# An antibody against the helical face of a sigma factor

The target is an RNA polymerase sigma factor from Bacillota, or possibly one domain of it. Sigma factors guide bacterial RNA polymerase to promoters. The site is mostly helical, with positively charged side chains interspersed among hydrophobic ones.

Target sequence: MHFTIYVSDETLGTVLHRLSEKQRSAILLRYFQGMNDRKISELYHVSRSAICSRRTRGLRKLKMLLSEGK

Starting antibody Fv: VH: EVKLVESGGGLVQPGGSLRLSCATSGFIVRSYFMAWVRQPPGKALEWLAFIINIGGLVTTDYSASVKGRFTISRDNSQSILYLQMNTLRAEDSATYYCARYSDTGFPLAYWGQGTLVTVSA VL: QVLMTQTPLSLPVSLGDQASISCRSSQSLDDDDDDDYFEWYLQKPGQSPKLLIYKVSERFSGVPDRFSGSGSGTDFTLKISRVEAEDLGVYYCFQDLGSMGTFGGGTKLEIK

Predicted structure:
Amino acid sequence: MHFTIYVSDETLGTVLHRLSEKQRSAILLRYFQGMNDRKISELYHVSRSAICSRRTRGLRKLKMLLSEGK
Amino acid sequence: EVKLVESGGGLVQPGGSLRLSCATSGFIVRSYFMAWVRQPPGKALEWLAFIINIGGLVTTDYSASVKGRFTISRDNSQSILYLQMNTLRAEDSATYYCARYSDTGFPLAYWGQGTLVTVSA
Amino acid sequence: QVLMTQTPLSLPVSLGDQASISCRSSQSLDDDDDDDYFEWYLQKPGQSPKLLIYKVSERFSGVPDRFSGSGSGTDFTLKISRVEAEDLGVYYCFQDLGSMGTFGGGTKLEIK
Repeated sequence: MHFTIYVSDETLGTVLHRLSEKQRSAILLRYFQGMNDRKISELYHVSRSAICSRRTRGLRKLKMLLSEGK
Repeated sequence: EVKLVESGGGLVQPGGSLRLSCATSGFIVRSYFMAWVRQPPGKALEWLAFIINIGGLVTTDYSASVKGRFTISRDNSQSILYLQMNTLRAEDSATYYCARYSDTGFPLAYWGQGTLVTVSA
Repeated sequence: QVLMTQTPLSLPVSLGDQASISCRSSQSLDDDDDDDYFEWYLQKPGQSPKLLIYKVSERFSGVPDRFSGSGSGTDFTLKISRVEAEDLGVYYCFQDLGSMGTFGGGTKLEIK
């Protein structure tokens, strides 16, 4: 599945490109499209735990990348 | 100095509600990952929830044990973190800590002193 | 759901001893990019928890170098080279990969 999301914060948009596709997709679907982990897990045919892991790792990596930019 | 001070704990009946506050100073609360962690008397720590703001995107997440019953939030002044606890159960009895994550990683680097919640019939 | 199992539950020591605390996860914490979402916390009697080690082996600011962390995969160890009275308390391991993070059950470091 492919989708397009407009990000108004230039810093956030920049660091999203540095995530893996799996991490980025989990974050965008969960937080920009409002899908819960159950629906995302059904979409990708993986466990809910796997989706939670992708999302958590992605958020932590985003926090690290945004801290580098201050 | 980073400081976190929890308040709002007390005695509450099962099915009741309680709102915990975490007064913060020494940092801008919306700029950091923040969490609630609890500890039942004599038992292990349990992570409950976090709230973050990344480039204007505000998000929250919860452990399965409290999802749907507890809500983490912050006020508009950006200096107080909250935990709204609804439909309380005896197993929710614990000391509740608020915590802030580190700048450079994701450890829970700063903790408050805790506030005690007792759910008793 | 990742379960974290600490051993021993209680570790009696004499001051000056070396201490070793183990933590095992129910699934591997090694992963492609970021394999270091593993931490150790100390809770002294009557106090809040305090961060000791993050990223498996990195000491947090102000933590003495007698504390060292190691491990990978499912097996992690905290070592204290010479136990001091201020080191007594309960040690918790923590992972935050999947299931939004879990603490181990704790290991109480106490005087014989």

Residues are numbered sequentially along each chain, without an antibody numbering scheme. Every structure and outcome here is a computer prediction, and none is a laboratory measurement. Each variant is built on the baseline, the best design so far, and compared with it.

## The loops around target Leu59 and Arg60

What happens with heavy F33M + I54V + F106Q and light D96S? The variant is inferior by the score. In the baseline, heavy Phe33 lies against target Leu59 and Lys63, and heavy Ile54 against Leu12 and Leu62. Heavy Phe106 and light Asp96 both hold target Arg60. The variant has no reliable pose, so its new contacts are unknown.

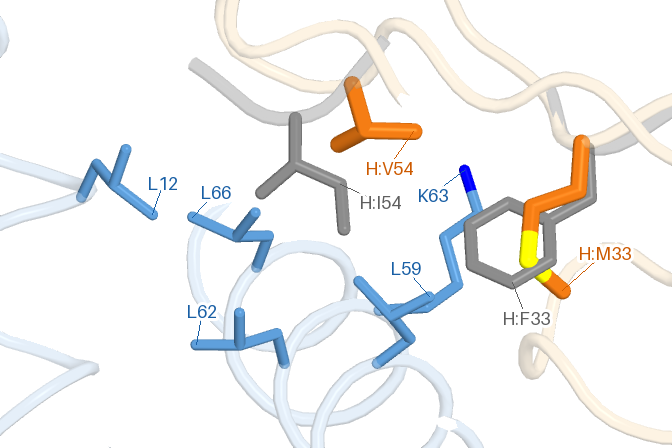
Heavy I54V + F33M overlaid on the baseline pose near target Leu12, Leu59, Leu62 and Lys63, with old side chains gray, new ones orange and target residues blue. In every panel, a dashed line is a polar contact in that particular model; only those that persist from model to model count as bonds in the text.

How does heavy F33E + F106E fare? It is inferior, and its placement is uncertain. Glutamate could in principle pair with target Lys63 or Arg60, but both mutations remove rings that rest against those side chains. Opposite charge alone may not replace that packing.

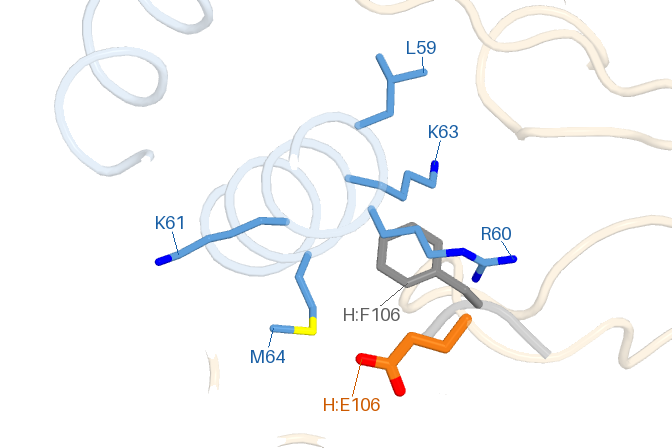
Heavy F106E superimposed on the baseline pose, beside target Arg60, Lys63 and Met64.

What about heavy F106Q with light G98D? The score again rates the variant inferior. Light Gly98 only grazes target Cys52 and Ser53, so aspartate adds bulk and charge with no obvious partner there. Without a dependable pose, neither mutation can be singled out.

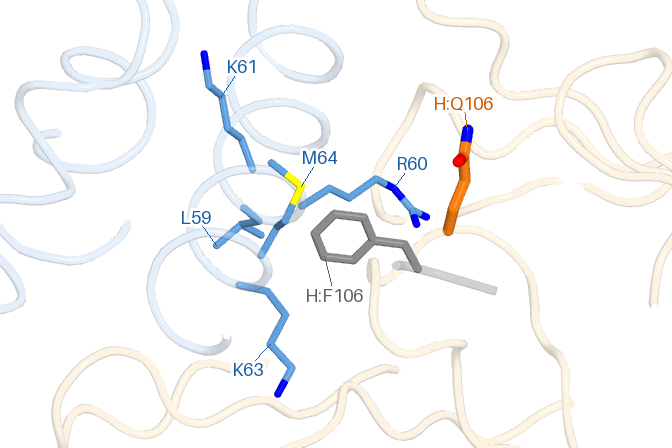
Heavy F106Q with target Leu59, Arg60 and Met64.

Where does heavy F33R + F106M with light D96Y + S99I land? It is inferior to the baseline, with no clear docking position. The mutations put a positive charge near target Lys63 and remove light Asp96's salt bridge to Arg60, and either could be costly. Light Ser99 has little contact to lose.

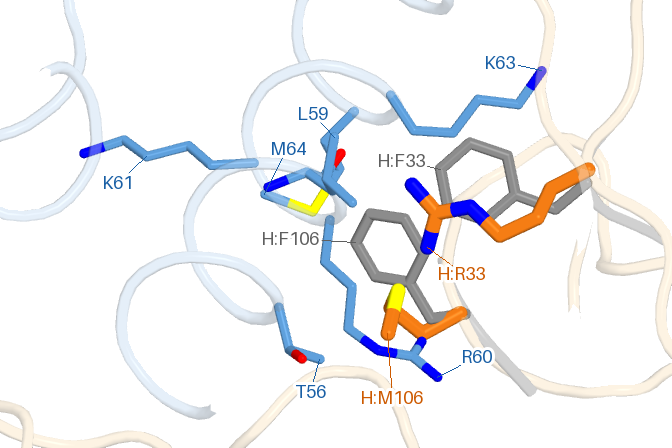
Heavy F106M + F33R laid over the baseline pose, near target Leu59, Arg60 and Lys63.

What comes of heavy F106Y with light D31S? The two designs are about level by the score, and the baseline stays. Heavy Phe106 packs on target Arg60 and makes a backbone hydrogen bond to it, whereas tyrosine only brushes it. Light Ser31 replaces a salt bridge to target Arg57 with a hydrogen bond and packing. Heavy Thr104 gains packing on target Met64, while heavy Phe50 and light Leu97 lose theirs on Leu59 and Arg57. The gains and losses may cancel.

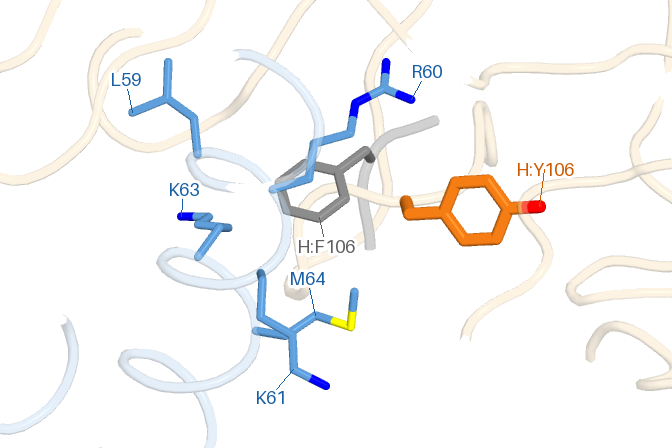
Heavy F106Y beside target Arg60, Lys61 and Met64.

And heavy L57I + F106Y? This pairing is inferior and yields no trustworthy pose. Heavy Leu57 rests on target Phe32, and isoleucine's branch near the backbone may fit less well. However, the previous variant paired the tyrosine with light D31S, so the comparison does not isolate L57I.

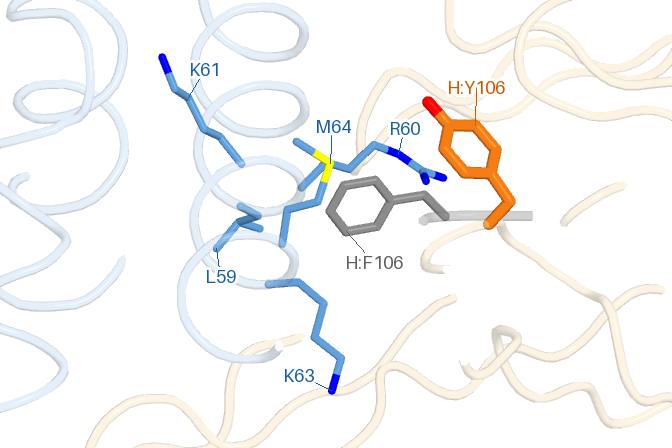
Heavy F106Y placed on the baseline pose, near target Leu59, Arg60 and Lys63.

What does heavy T104M + F106D do? It leaves the design inferior by the score. Heavy Thr104 just reaches target Met64, and methionine offers a longer side chain there, while aspartate gives up the ring against Arg60. The complex is too uncertain to reveal what either new residue does.

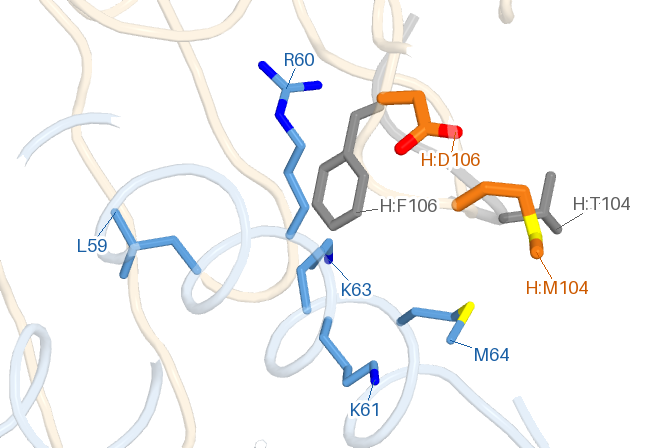
Heavy F106D + T104M with target Arg60, Lys63 and Met64.

How about heavy Y32N + I52S + Y101W + F106T? The result is inferior, with the pose unresolved. Heavy Tyr32 hardly meets target Lys63, but heavy Ile52 covers Leu59, and heavy Tyr101 and Phe106 both lean on Arg60. Serine and threonine offer less hydrophobic surface, which a larger ring at 101 may not make up for.

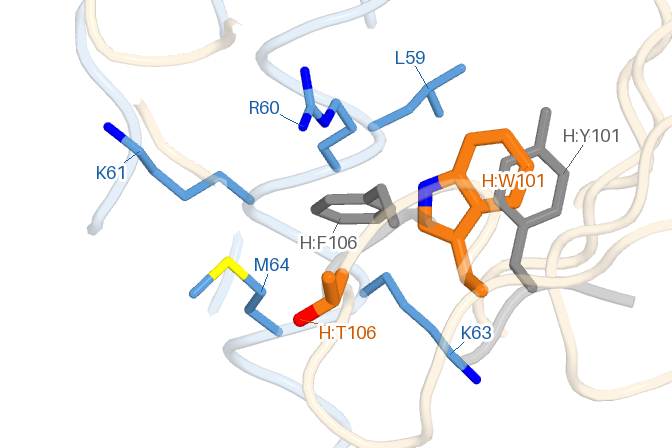
Heavy F106T + Y101W near target Leu59, Arg60 and Lys61.

## The interface from target Arg57 to Lys63

What is the effect of light Y37N + G98F? By the score it is inferior. Light Tyr37 packs on target Arg57 and Arg60 and hydrogen bonds to the Arg57 backbone. Asparagine may be too short for that job, and phenylalanine could crowd target Cys52 and Ser53, though there is no firm pose to confirm either idea.

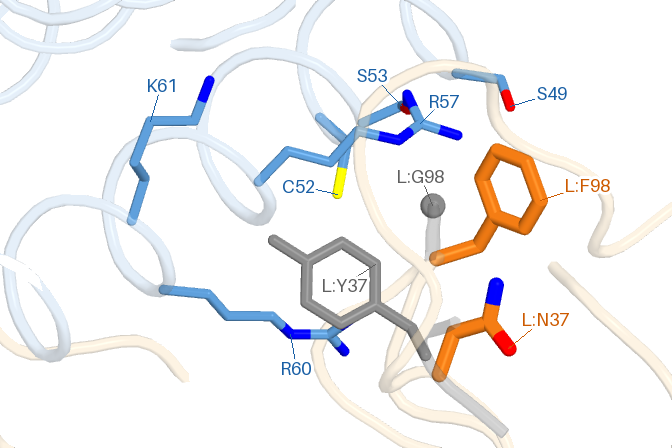
Light Y37N + G98F with target Cys52, Ser53, Arg57 and Arg60.

Where does heavy S31D + Y101L + F106M + L108M stand? It is inferior, and no arrangement is predicted with confidence. Heavy Ser31 bonds to target Lys63 through a backbone hydrogen bond, and heavy Leu108 has no steady contact. Removing both heavy-chain rings from target Arg60 is one plausible cause.

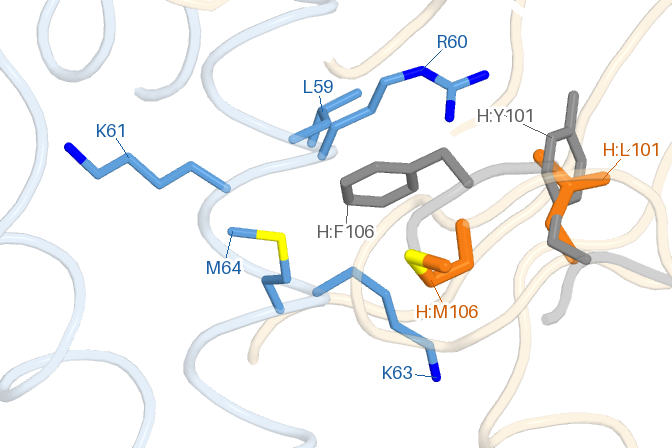
Heavy F106M + Y101L overlaid on the baseline pose, beside target Arg60 and Lys61.

What follows from heavy F106M with light D96T + G98S + S99A? The score marks it inferior. Light positions 98 and 99 are peripheral, but the other two mutations remove a ring and a salt bridge from target Arg60. That may leave the arginine poorly held, although the new contacts cannot be read reliably.

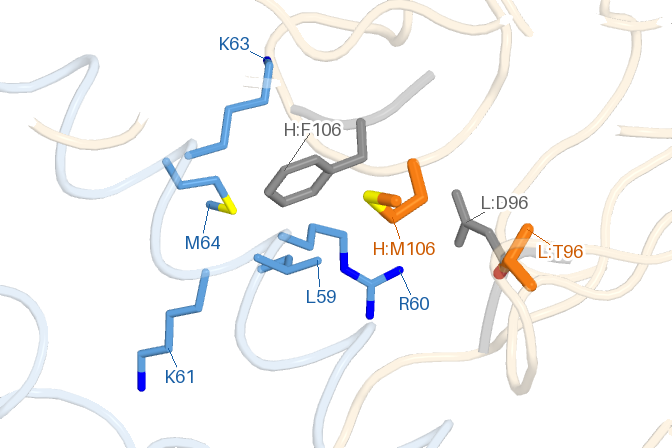
Heavy F106M and light D96T near target Arg60 and Met64.

How do heavy I54W + L57Y and light D31G + S99R work together? The combination is inferior and has no settled pose. Large rings may overfill the spaces beside target Leu12, Leu62 and Phe32. Glycine also removes the salt bridge to target Arg57, and arginine adds positive charge facing an already basic surface.

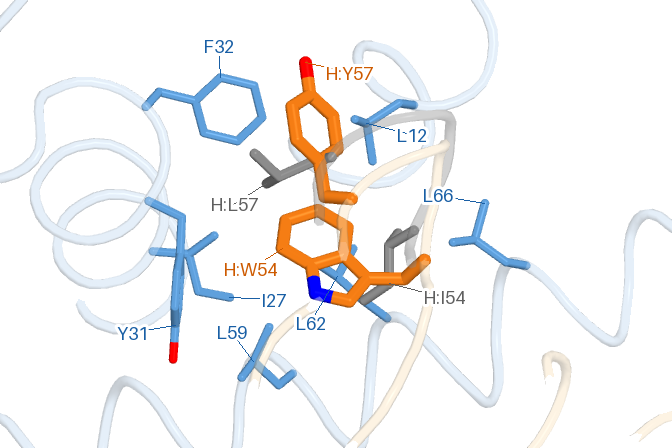
Heavy I54W + L57Y among target Leu12, Tyr31, Phe32 and Leu62.

What happens with heavy S31D + I54V + T104V + F106Q? It is superior by the score, and all four mutations enter the new baseline. The pose shifts. Heavy Val54 keeps isoleucine's contact with target Leu62 and trades Leu12 for Leu59 and Lys63. Heavy Asp31 retains the backbone bond to Lys63, while heavy Val104 and Gln106 touch the target only lightly.

Heavy Phe33 and Phe50 leave target Leu59 for Arg60 and Thr56, respectively. Heavy Leu57 picks up Leu59, and heavy Thr59 loses its packing on target Tyr31. The benefit probably comes from this reseating as a whole, since S31D, I54V and F106Q each also appear in inferior variants and T104V is never tested alone.

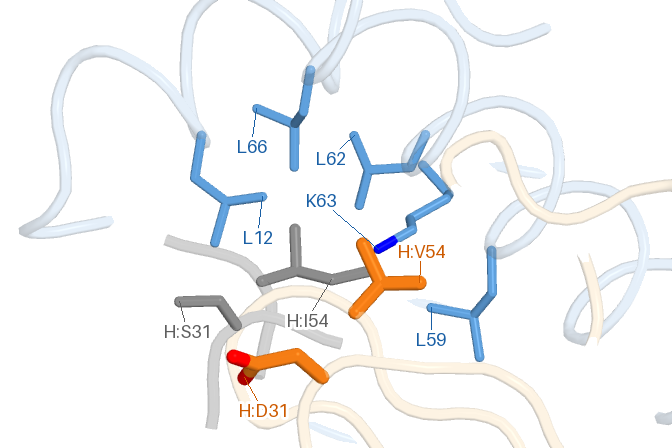
Heavy I54V + S31D with target Leu12, Leu59, Leu62 and Lys63.

## The contacts along the target helix and its edges

What do heavy D31G + F33W + V54I and light Y37W bring? The variant is far inferior, with no credible pose. Heavy Phe33 now sits on target Arg60 and Lys63, heavy Val54 fits against Leu59, Leu62 and Lys63, and light Tyr37 skims Arg60. Enlarging all three may crowd the shifted interface, while glycine could loosen the loop that bonds to Lys63.

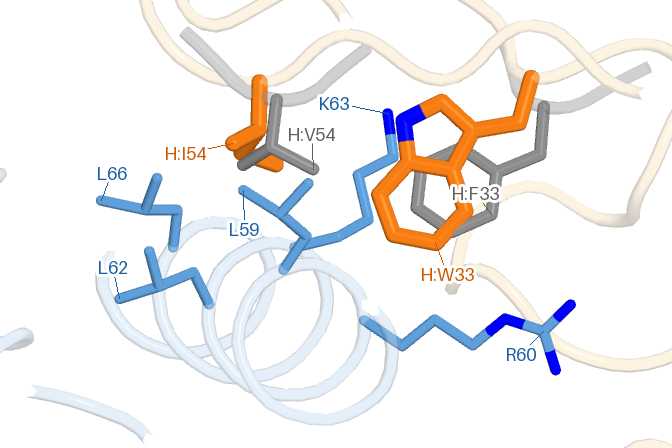
Heavy V54I + F33W near target Leu59, Arg60, Leu62 and Lys63.

How does heavy D31K + D103N with light D33E + G98R compare? It too is far inferior by the score, and its docking is uncertain. Apart from heavy Asp31's backbone bond to target Lys63, these positions make only glancing contacts, which explain little. Three of the mutations make the antibody more positive, so repulsion from the basic helix is a reasonable suspect.

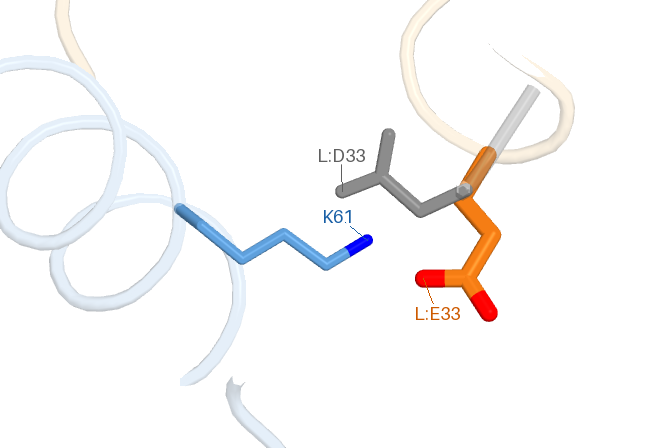
Light D33E superimposed on the baseline pose, beside target Lys61.

What about heavy Y32A with light D96F? This variant is far superior and becomes the baseline, carrying both mutations forward. Light Phe96 exchanges aspartate's salt bridge to target Arg60 for packing and a backbone hydrogen bond. An aromatic ring can suit arginine's flat, charged tip as well as its hydrocarbon stem.

Heavy Tyr32 has no steady contact, and its alanine replacement only grazes target Lys63. Meanwhile, heavy Ile52 gains packing on Arg60 and Lys63, and heavy Gln106 gains a hydrogen bond to the Arg60 backbone. The pair seems to let the loops close around the arginine, but their separate contributions are unknown.

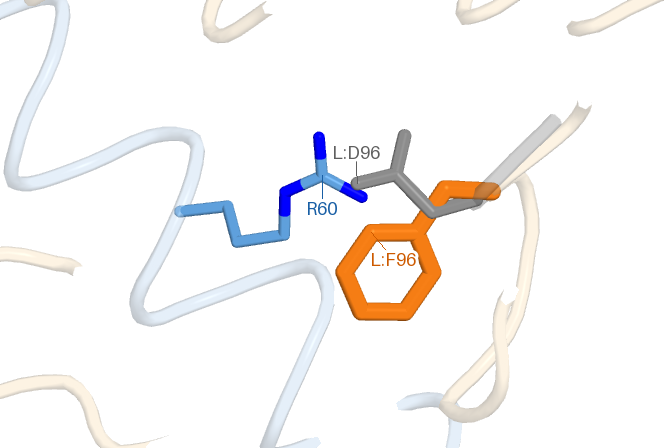
Light D96F beside target Arg60.

What results from heavy T59W + Q106H and light D31E + L97E? The score finds it far inferior, and the pose is no longer well defined. Heavy Thr59 hydrogen bonds to target Arg55 and packs on Leu59, where tryptophan may be too bulky. Histidine may miss heavy Gln106's hydrogen bonds to Arg60. Light Glu31 lengthens a side chain already paired with target Arg57, which light Leu97 barely reaches.

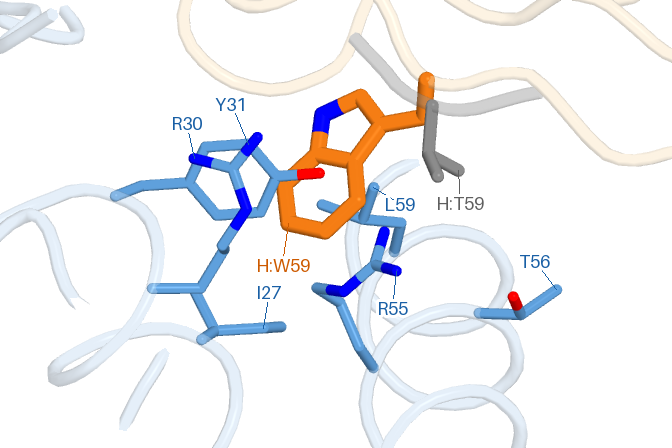
Heavy T59W laid over the baseline pose, near target Tyr31, Arg55, Thr56 and Leu59.

## The interface as a whole

The best design carries heavy S31D + Y32A + I54V + T104V + F106Q and light D96F. It is far superior to the start by the score, though its predicted interface is only moderately confident.

Final antibody Fv: VH: EVKLVESGGGLVQPGGSLRLSCATSGFIVRDAFMAWVRQPPGKALEWLAFIINVGGLVTTDYSASVKGRFTISRDNSQSILYLQMNTLRAEDSATYYCARYSDVGQPLAYWGQGTLVTVSA VL: QVLMTQTPLSLPVSLGDQASISCRSSQSLDDDDDDDYFEWYLQKPGQSPKLLIYKVSERFSGVPDRFSGSGSGTDFTLKISRVEAEDLGVYYCFQFLGSMGTFGGGTKLEIK

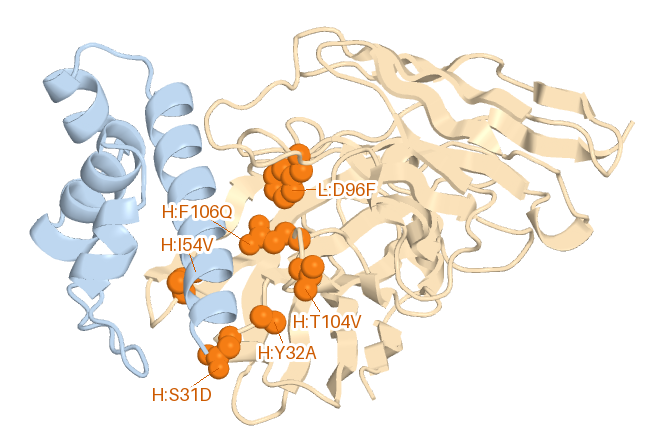
The final complex, with the target pale blue, the antibody pale orange and side chains that differ from the start shown as orange spheres.

The predictions favor a binder that surrounds target Arg60. Aromatic rings at heavy 33, light 37 and light 96 pack against it, along with heavy Ile52, while heavy Gln106 supplies hydrogen bonds. Glutamine's value appears to depend on its neighbors, so these residues are best treated as a set.

Around target Leu59, Leu62 and the stem of Lys63, the predictions favor modest aliphatic side chains: heavy Ile52, Val54 and Leu57. Heavy Phe50 covers target Thr56, and small, polar heavy Thr59 bonds to Arg55. At the edge, light Asp31 and Asp33 pair with target Arg57, and light Asp35 with Lys61.

The changes to be wary of are added positive charge, bulky rings at heavy 54, 57 or 59, replacing heavy Phe33, and acids at heavy 106. Each appears only alongside other mutations, so these cautions are inferences. Overall, the predicted preference is for close packing and hydrogen bonds around Arg60, with salt bridges at the rim.